# Substitutions in a nanobody designed against a bacterial transcriptional regulator

The target is a bacterial transcriptional regulator: METASGTAESPDPVPALAREIFTGVAGKWALLILETLADRTLRFSELKRQVPGISHKMLAQTLRALERDAVVHRTVHPTVPPSVEYRLTEAGRELRGTVFGLCAWTRRHYAEIEAARRRSG

The starting nanobody, numbered sequentially rather than by an antibody scheme, is: EVQLVESGGGLVQAGGSLRLFCAASGFTFSDYFIAWLRQAPGKRREWVAMITPDGNTYYADSVKDRFTISRDNAKNTVSLQMNSLKPEDTAIYFCAAGLEFADDFEGSFSHWGQGTQVTVSS

The predicted pose of the binder on its target:
Amino acid sequence: METASGTAESPDPVPALAREIFTGVAGKWALLILETLADRTLRFSELKRQVPGISHKMLAQTLRALERDAVVHRTVHPTVPPSVEYRLTEAGRELRGTVFGLCAWTRRHYAEIEAARRRSG
Amino acid sequence: EVQLVESGGGLVQAGGSLRLFCAASGFTFSDYFIAWLRQAPGKRREWVAMITPDGNTYYADSVKDRFTISRDNAKNTVSLQMNSLKPEDTAIYFCAAGLEFADDFEGSFSHWGQGTQVTVSS
């Protein structure tokens, strides 16, 4: 909704950012990583073992994207060689809850949605 | 096409120096940590030195203060300066690149070079 006069505000950047974040976390691997981390702190190899089928490259790239979006926190321990741990940020835990809300919604309406999709082709 | 190519190996007297080079192509070099590993005859491959995308360096205790790793992201190269070489440093030296550290250290690397021989004579 716009005002009727010569005052125009800059476009709100939040909806575009939200779409980017939701698109990123809706991917198969990102969802599994959110589920696996939950309220835990895991090393890279521990996380890889608990997300079956993910490659080292895919896990590293997905975690980097999640870190860029402030969904996961990466801690580097100064061992030799370095060891790395991941956990959800506070924002990441909230986001995980939101995504679970969508899954719960889908579960509640599963039969209705599937019937509608089959009719449409 | 992804490549890591090592060079600079050879035969050197104990106490001498060598400089190894690793040239990279076919991937976004500046995003990767780069490591040197080595494998002596009859032994497991072991980690020697590594350098992160940000330039932080890490060394195995056996080479600390004798070896120096450095990188040039503009030229897509990493080098390993090896001073005060010992017969125990004799090995094939490998350059490797990875995106993230894993507990299984060799599992950290997605790209590997072919190796270059370093022989230190007494």
């Amino acid at each position: 909704m716009e005002t009727a006069s010569g005052t125009a505000e800059s476009p709100d950047p939040v909806p575009a950012l939200a779409r980017e974040i939701f698109t990123g976390v809706a991917g198969k691997w990102a969802l599994l990583i959110l589920e696996t981390l939950a309220d835990r702190t895991l090393r890279f190899s521990e996380l890889k073992r608990q997300v079956p089928g993910i490659s080292h490259k895919m896990l590293a790239q997905t975690l980097r994207a999640l870190e860029r979006d402030a969904v996961v926190h990466r801690t580097v321990h100064p061992t030799v060689p370095p060891s790395v741990e991941y956990r959800l940020t506070e924002a990441g835990r909230e986001l995980r809850g939101t995504v679970f809300g969508l899954c719960a919604w889908t579960r509640r309406h599963y039969a209705e949605i599937e019937a509608a999709r089959r009719r449409s082709g | 096409e992804v490549q890591l190519v090592e060079s600079g190996g050879g035969l050197v007297q104990a106490g001498g120096s060598l400089r190894l080079f690793c040239a990279a192509s076919g991937f976004t070099f500046s995003d990767y940590f780069i490591a040197w590993l080595r494998q002596a005859p009859g032994k497991r491959r072991e980690w020697v030195a590594m350098i992160t995308p940000d330039g932080n360096t890490y060394y195995a205790d056996s080479v600390k203060d004798r070896f120096t790793i450095s990188r040039d992201n503009a030229k897509n190269t990493v080098s390993l300066q090896m001073n005060s070489l010992k017969p125990e440093d004799t090995a094939i030296y490998f350059c490797a690149a990875g995106l993230e550290f894993a507990d299984d250290f060799e599992g950290s690397f997605s790209h590997w070079g072919q190796g270059t021989q370093v022989t230190v004579s007494s």

All structures and outcomes below are computed predictions, and none has been confirmed by experiment.

## Round 1: Tyr58 to Glu

Binder Tyr58, in CDR2, rests against target Pro82 and is replaced by Glu. Weaker binding is computed for this substitution, so the starting design remains the current lead. The variant has no reliable pose. A charged carboxylate is probably a poor substitute for an aromatic ring against proline.

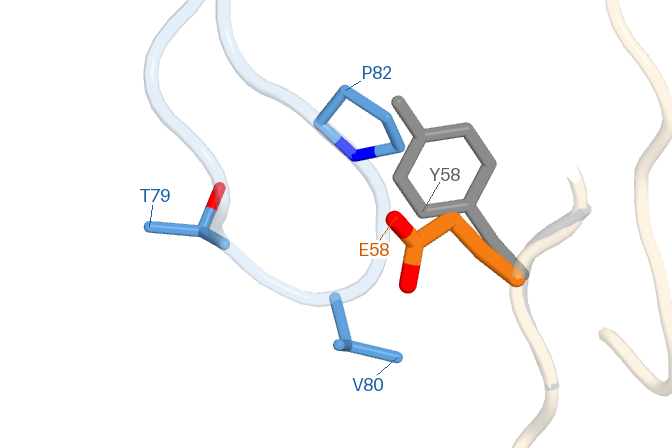
Tyr58 to Glu, laid onto the earlier pose, with the old side chain in gray, the new one in orange and target Thr79, Val80 and Pro82 in blue. Only one of the repeated predictions is pictured each time, with dashes for its possible hydrogen bonds; the description keeps to bonds found in a majority of the models.

## Round 2: Leu99 to Thr and Gly107 to Asn

Both substitutions lie in CDR3. Binder Leu99 packs against target Lys57 and Ala60 and makes a backbone hydrogen bond to Arg64, while binder Gly107 makes one to target His56. Per the model, binding moves downward from the current lead, and the pair is dropped. The complex cannot be placed with confidence. Lost leucine packing or lost glycine flexibility could be responsible.

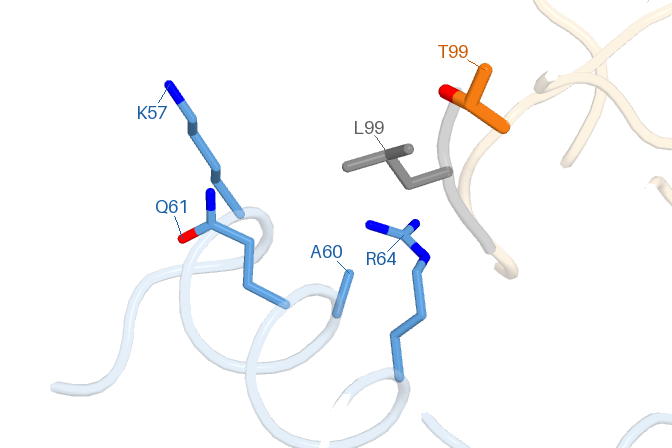
Leu99 to Thr, with target Lys57, Ala60, Gln61 and Arg64.

## Round 3: Leu99 to Gln and Phe101 to Ile

Binder Leu99, which contacts target Lys57, Ala60 and Arg64, changes together with CDR3 residue Phe101, which lies on target Pro82 and Val84. The model expects binding to hold roughly level, and the lead is unchanged.

Gln99 only grazes target Gln61, while Ile101 packs against target Val84 and makes a backbone hydrogen bond to Tyr86. The pose shifts: binder Phe33, Trp47 and Tyr58 gain contacts with target Arg74, Pro82 and Val76, respectively. Binder Tyr58 leaves target Pro82, and binder Asp31 and Glu100 lose backbone hydrogen bonds. These gains and losses may cancel.

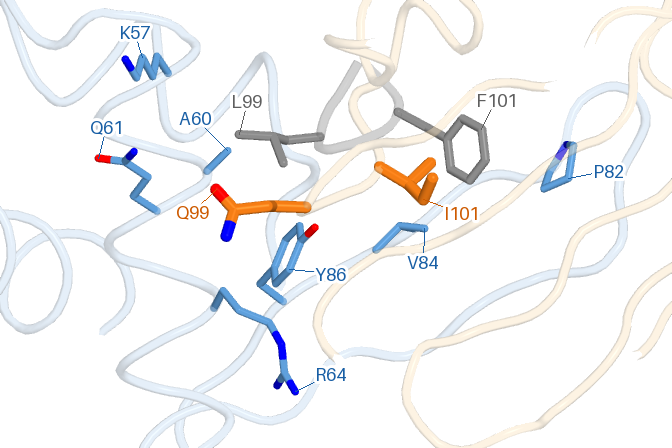
Leu99 to Gln and Phe101 to Ile, with target Lys57, Gln61, Pro82, Val84 and Tyr86.

## Round 4: Tyr58 to Phe

This substitution removes the hydroxyl from the binder ring that meets target Pro82. The predicted binding outlook is likely negative, so Tyr58 stays. No dependable pose emerges. Since Glu also falls short, the site may need both ring and hydroxyl, although the contacts reveal no role for the latter.

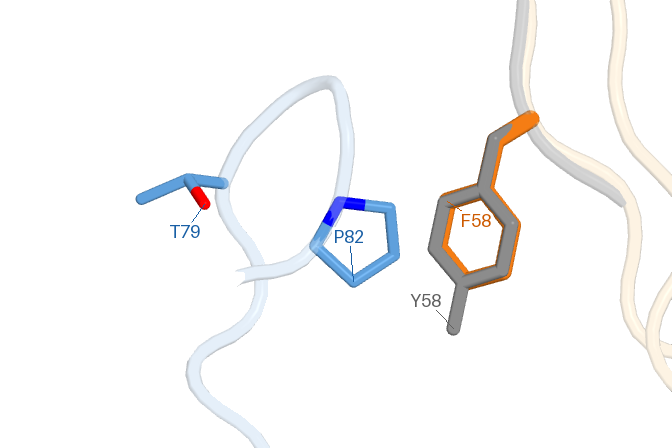
Tyr58 to Phe, laid onto the earlier pose, with target Thr79 and Pro82.

## Round 5: Phe105 to Asp

Binder Phe105, in CDR3, leans on target Pro81 and is exchanged for a small acid. Relative to the current lead, the substitution is predicted to favor complex formation strongly, and the variant becomes the lead.

Asp105 sits against target Ser45 and forms a salt bridge with Arg49. In a shifted pose, binder Leu99 and Ser110 pack against target His56, whose backbone hydrogen bond with the binder passes from Glu100 to Leu99. Binder Asp31 and Met50 lose contacts with target Arg64 and Pro82, respectively. The gain may come from the charge pairing, or from the loop settling differently once the bulky ring is gone.

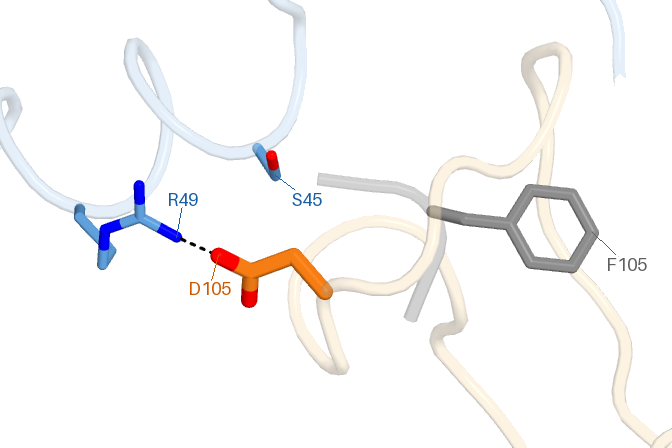
Phe105 to Asp, with the old binder laid onto the new pose beside target Ser45 and Arg49.

## Round 6: Phe101 to Pro

In the current lead, binder Phe101 covers target Val76, Pro82 and Val84. Much weaker binding is computed with Pro, which is not adopted. Pro101 still meets target Pro82 and Val84 but no longer reaches Val76. Its small ring probably covers less of this nonpolar patch and may also strain the loop.

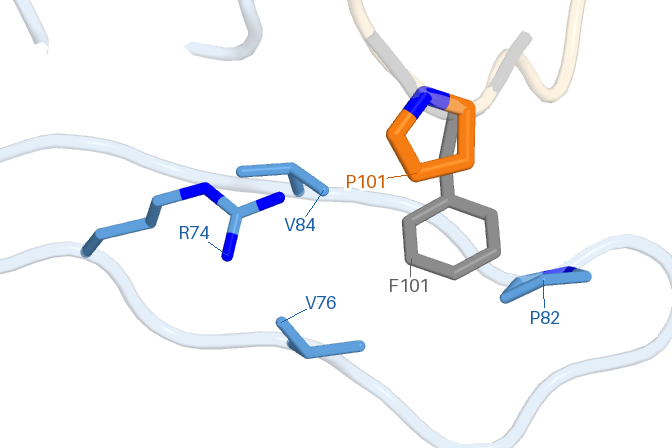
Phe101 to Pro, with target Arg74, Val76, Pro82 and Val84.

## Round 7: Gly107 to Gln

Binder Gly107 now makes only glancing contact with target Phe44, Ser45, Lys48 and His56. Per the model, binding moves sharply downward with Gln, and glycine is kept. The variant's pose is uncertain. There may be no room for a long side chain, or the loop may need backbone angles that suit glycine.

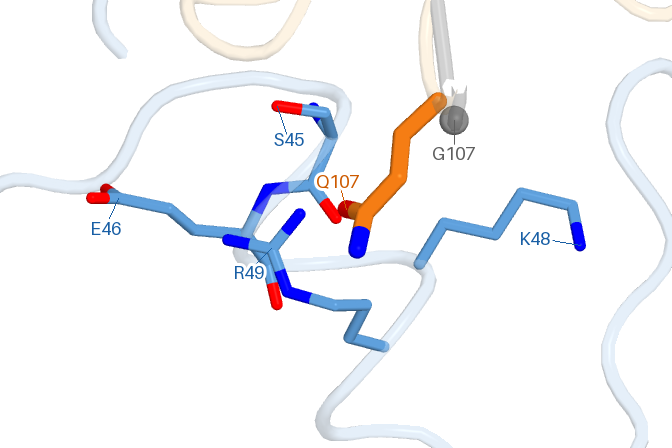
Gly107 to Gln, laid onto the earlier pose, with target Ser45, Glu46, Lys48 and Arg49.

## Round 8: Glu100 to Gln

Binder Glu100, in CDR3, packs against target Phe44 and Val84, forms a salt bridge with Arg74 and hydrogen-bonds to Tyr86. For Gln, the model expects binding to fall steeply, so the lead stands. No convincing complex is obtained. Because Gln has nearly the same shape but no charge, the salt bridge is the likeliest loss.

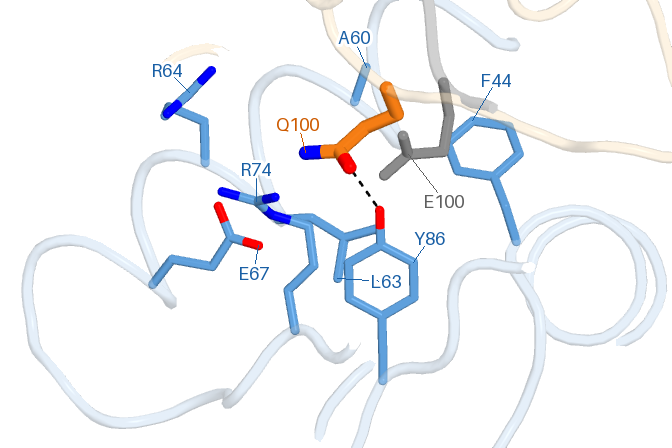
Glu100 to Gln, with target Phe44, Arg64, Arg74 and Tyr86.

## Round 9: Phe101 to Val

Val replaces the binder ring that spans target Val76, Pro82 and Val84. The modelled outlook for binding is likely negative, and Phe101 is retained.

Val101 merely brushes target Phe44, Pro82 and Val84. The pose shifts, giving binder Asp31, Met50 and Tyr58 new contacts but parting binder Leu99 from target His56 and breaking the salt bridge from binder Asp105 to target Arg49. Valine, though nonpolar, appears too short to fill the patch.

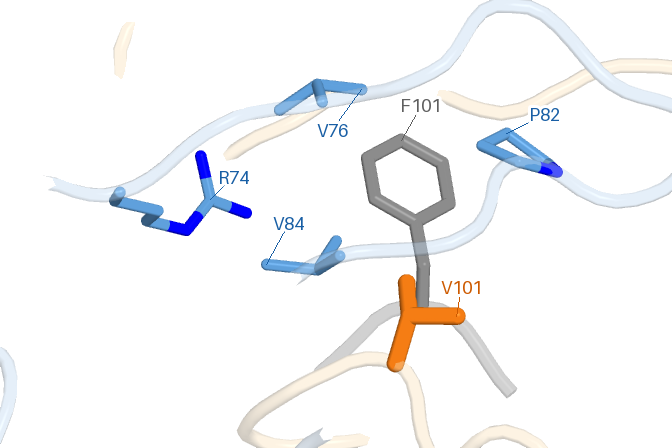
Phe101 to Val, with target Arg74, Val76, Pro82 and Val84.

## Round 10: Phe101 to Ser

The same binder ring, on target Val76, Pro82 and Val84, gives way to a small polar residue. In the prediction, this seems to disfavor complex formation strongly, and the lead is unchanged. The model settles on no clear pose. Serine presumably offers neither the bulk nor the nonpolar surface that this patch prefers.

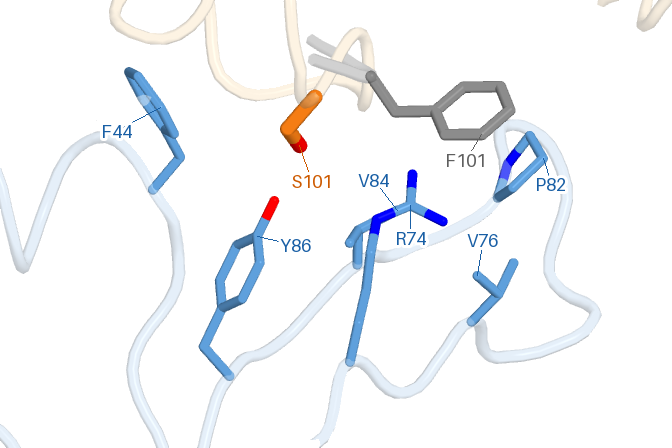
Phe101 to Ser, with target Phe44, Val76, Pro82 and Val84.

## Round 11: Leu99 to Ser

Binder Leu99 lies against target His56, Lys57 and Ala60, with a backbone hydrogen bond to His56. Far weaker binding is computed for Ser, which is discarded. Its contacts cannot be assigned reliably. Serine could in principle make the same backbone bond, which suggests that the leucine side chain matters in this pose.

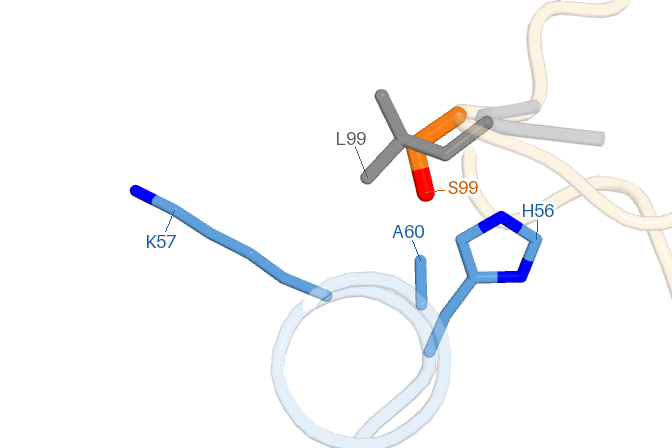
Leu99 to Ser, laid onto the earlier pose, with target His56, Lys57 and Ala60.

## Round 12: Asp103 to Gln

Binder Asp103, in CDR3, hydrogen-bonds to target Ser45. Per the model, Gln moves binding neither up nor down appreciably, so Asp103 stays. Gln103 packs against target Ser83 instead, and one contact may compensate for the other.

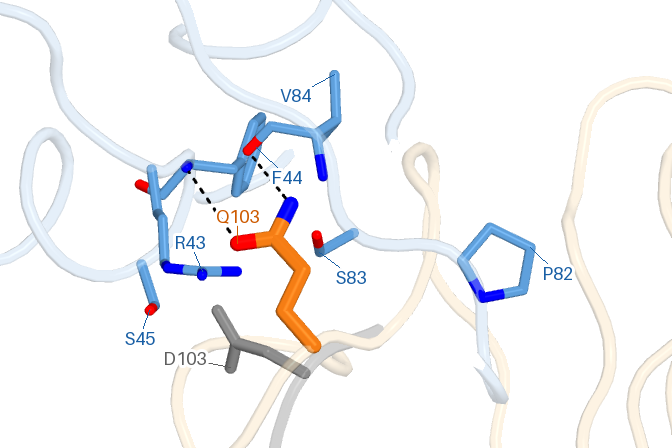
Asp103 to Gln, with target Arg43, Ser45 and Ser83.

## Round 13: Ala102 to Pro

Binder Ala102, in CDR3, only skims target Pro81 and Pro82. For Pro, the model expects binding to rise, and the substitution joins Asp105 in the current lead. Pro102 has just marginal contact with target Pro82, so contacts do not explain the gain. Proline may stiffen the loop in a shape that presents its neighbors well.

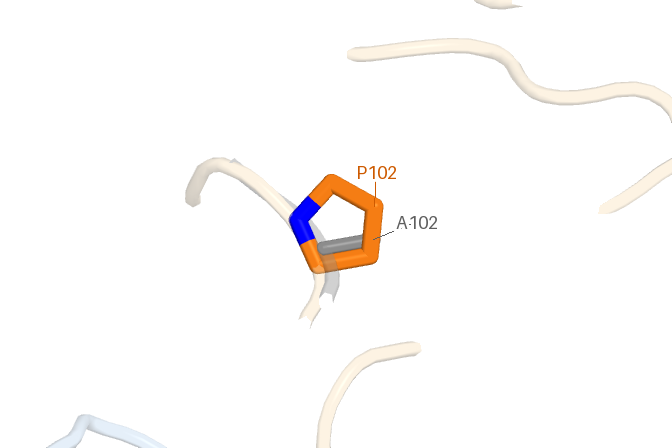
Ala102 to Pro, with no target residue close enough to be drawn.

## Round 14: Glu100 to Val and Ser108 to Asn

Binder Glu100 engages target Phe44, Val84, Arg74 and Tyr86, whereas CDR3 residue Ser108 lightly touches target Ser45 and His56. The predicted outlook for the pair is strongly negative, and neither substitution is kept. No trustworthy pose results. Valine cannot make glutamate's salt bridge or side-chain hydrogen bond, consistent with round 8, but Asn108 may also contribute.

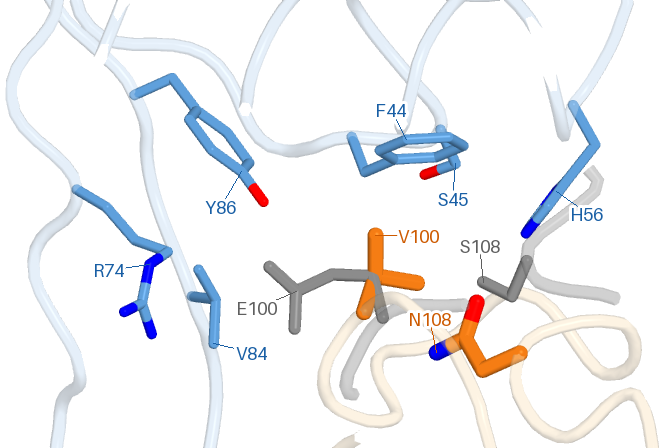
Glu100 to Val and Ser108 to Asn, with target Phe44, Ser45, His56, Arg74, Val84 and Tyr86.

## Round 15: Ser110 to Gln

Binder Ser110, late in CDR3, rests against target His56. Relative to the current lead, Gln is predicted to disfavor complex formation and is set aside. Gln110 meets the same histidine, so the contacts leave the decline unexplained. A longer, more flexible side chain may be costlier to hold there.

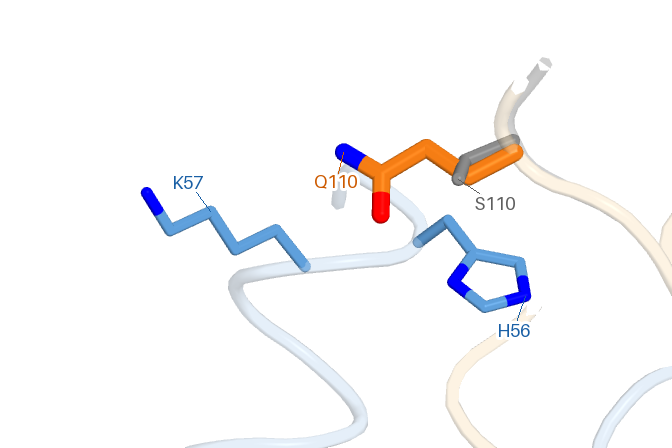
Ser110 to Gln, with target His56 and Lys57.

## Round 16: Phe101 to Trp and Asp105 to Ser

Binder Phe101 now lies on target Pro82 and Val84, while binder Asp105 meets target Ser45 and pairs with Arg49. Weaker binding is computed for the combination, and the lead stands. Trp101 keeps both packing partners, and Ser105 hydrogen-bonds to target Ser45 but forms no salt bridge. The larger ring, the lost charge or both could account for the decline.

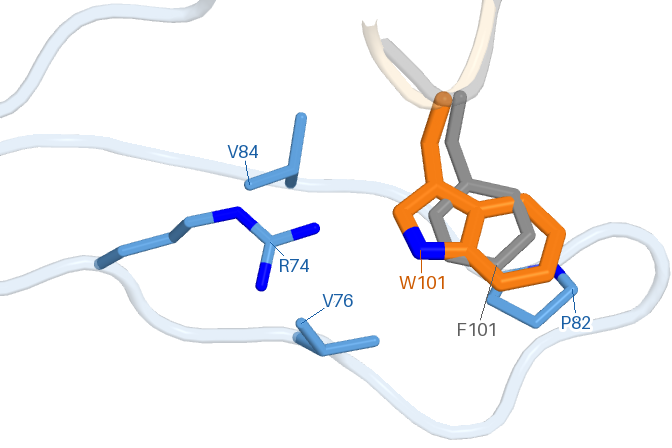
Phe101 to Trp, with target Arg74, Val76, Pro82 and Val84.

## Round 17: Leu99 to Glu

An acid replaces binder Leu99, which contacts target His56, Lys57 and Ala60. Per the model, binding moves downward, so leucine remains. Glu99 still packs against target His56 and Ala60 but loses Lys57 and the backbone hydrogen bond. A new salt bridge from binder Asp104 to target Arg43 apparently does not make up for the poorer fit.

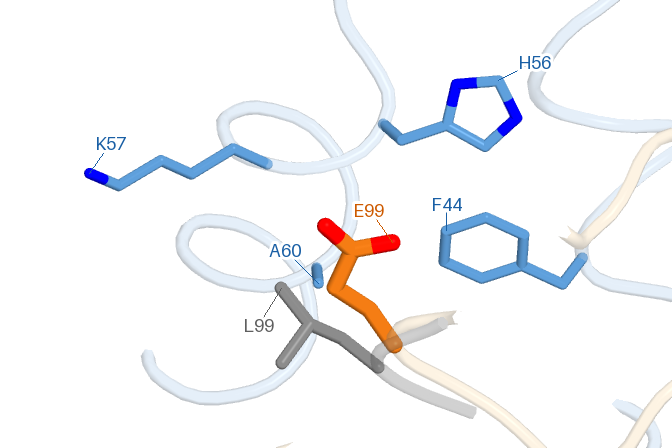
Leu99 to Glu, with target Phe44, His56, Lys57 and Ala60.

## Round 18: Asp105 to Gly and Ser110 to Asp

Binder Asp105 touches target Ser45 and forms a salt bridge with Arg49, and binder Ser110 lies against target His56. For the pair, the model expects binding to rise, and both substitutions enter the lead.

Gly105 scarcely reaches target Ser45, while Asp110 keeps the contact with target His56. The salt bridge to target Arg49 is therefore dispensable in this combination. Glycine may relax the loop, and an acid may suit the surroundings of target His56 and Lys57, but neither substitution is tested alone.

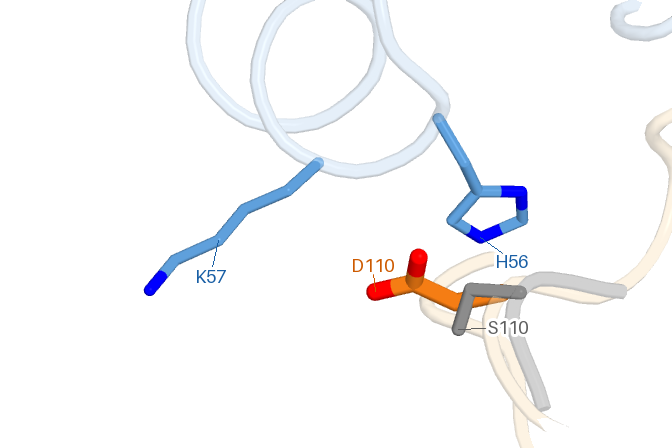
Ser110 to Asp, with target His56 and Lys57.

## The design with Ala102 to Pro, Phe105 to Gly and Ser110 to Asp

The highest-ranked design of the series is: EVQLVESGGGLVQAGGSLRLFCAASGFTFSDYFIAWLRQAPGKRREWVAMITPDGNTYYADSVKDRFTISRDNAKNTVSLQMNSLKPEDTAIYFCAAGLEFPDDGEGSFDHWGQGTQVTVSS

It is predicted to bind far better than the starting nanobody, through a confidently modelled interface dominated by CDR3.

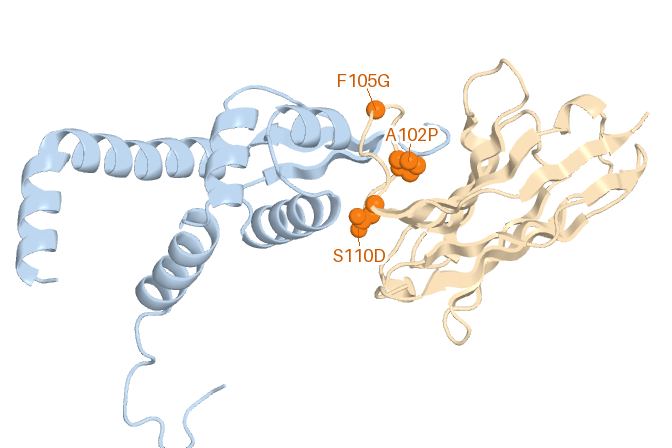
The whole final complex, with the target in pale blue, the binder in pale orange and the side chains that differ from the start as orange spheres.

## What the predictions favor against this target

The predictions favor a core of binder Leu99, Glu100 and Phe101, an acid between two sizeable nonpolar residues. Leu99 packs against target His56, Lys57 and Ala60. Glu100 forms salt bridges with target Arg64 and Arg74 and a hydrogen bond with Tyr86, and even its neutral amide counterpart is very costly. Phe101 covers target Pro82 and Val84. Gln99 with Ile101 is tolerated in the starting design, but in a shifted pose and without gain.

Around this core, framework Trp47 rests on target Val80 and Pro81, and binder Tyr58 on target Pro82. The model prefers Pro at binder position 102, Gly at 107, and Gly105 together with Asp110. Binder Asp103 and Asp104 contact target Ser45 and Arg43, respectively, although position 103 also accepts Gln.

In the binder, the predictions argue against removing the charge at position 100, placing small residues at 101, and using Ser or Glu at 99. They also disfavor Glu or Phe at 58, Phe at 105, and Gln at 107 or 110.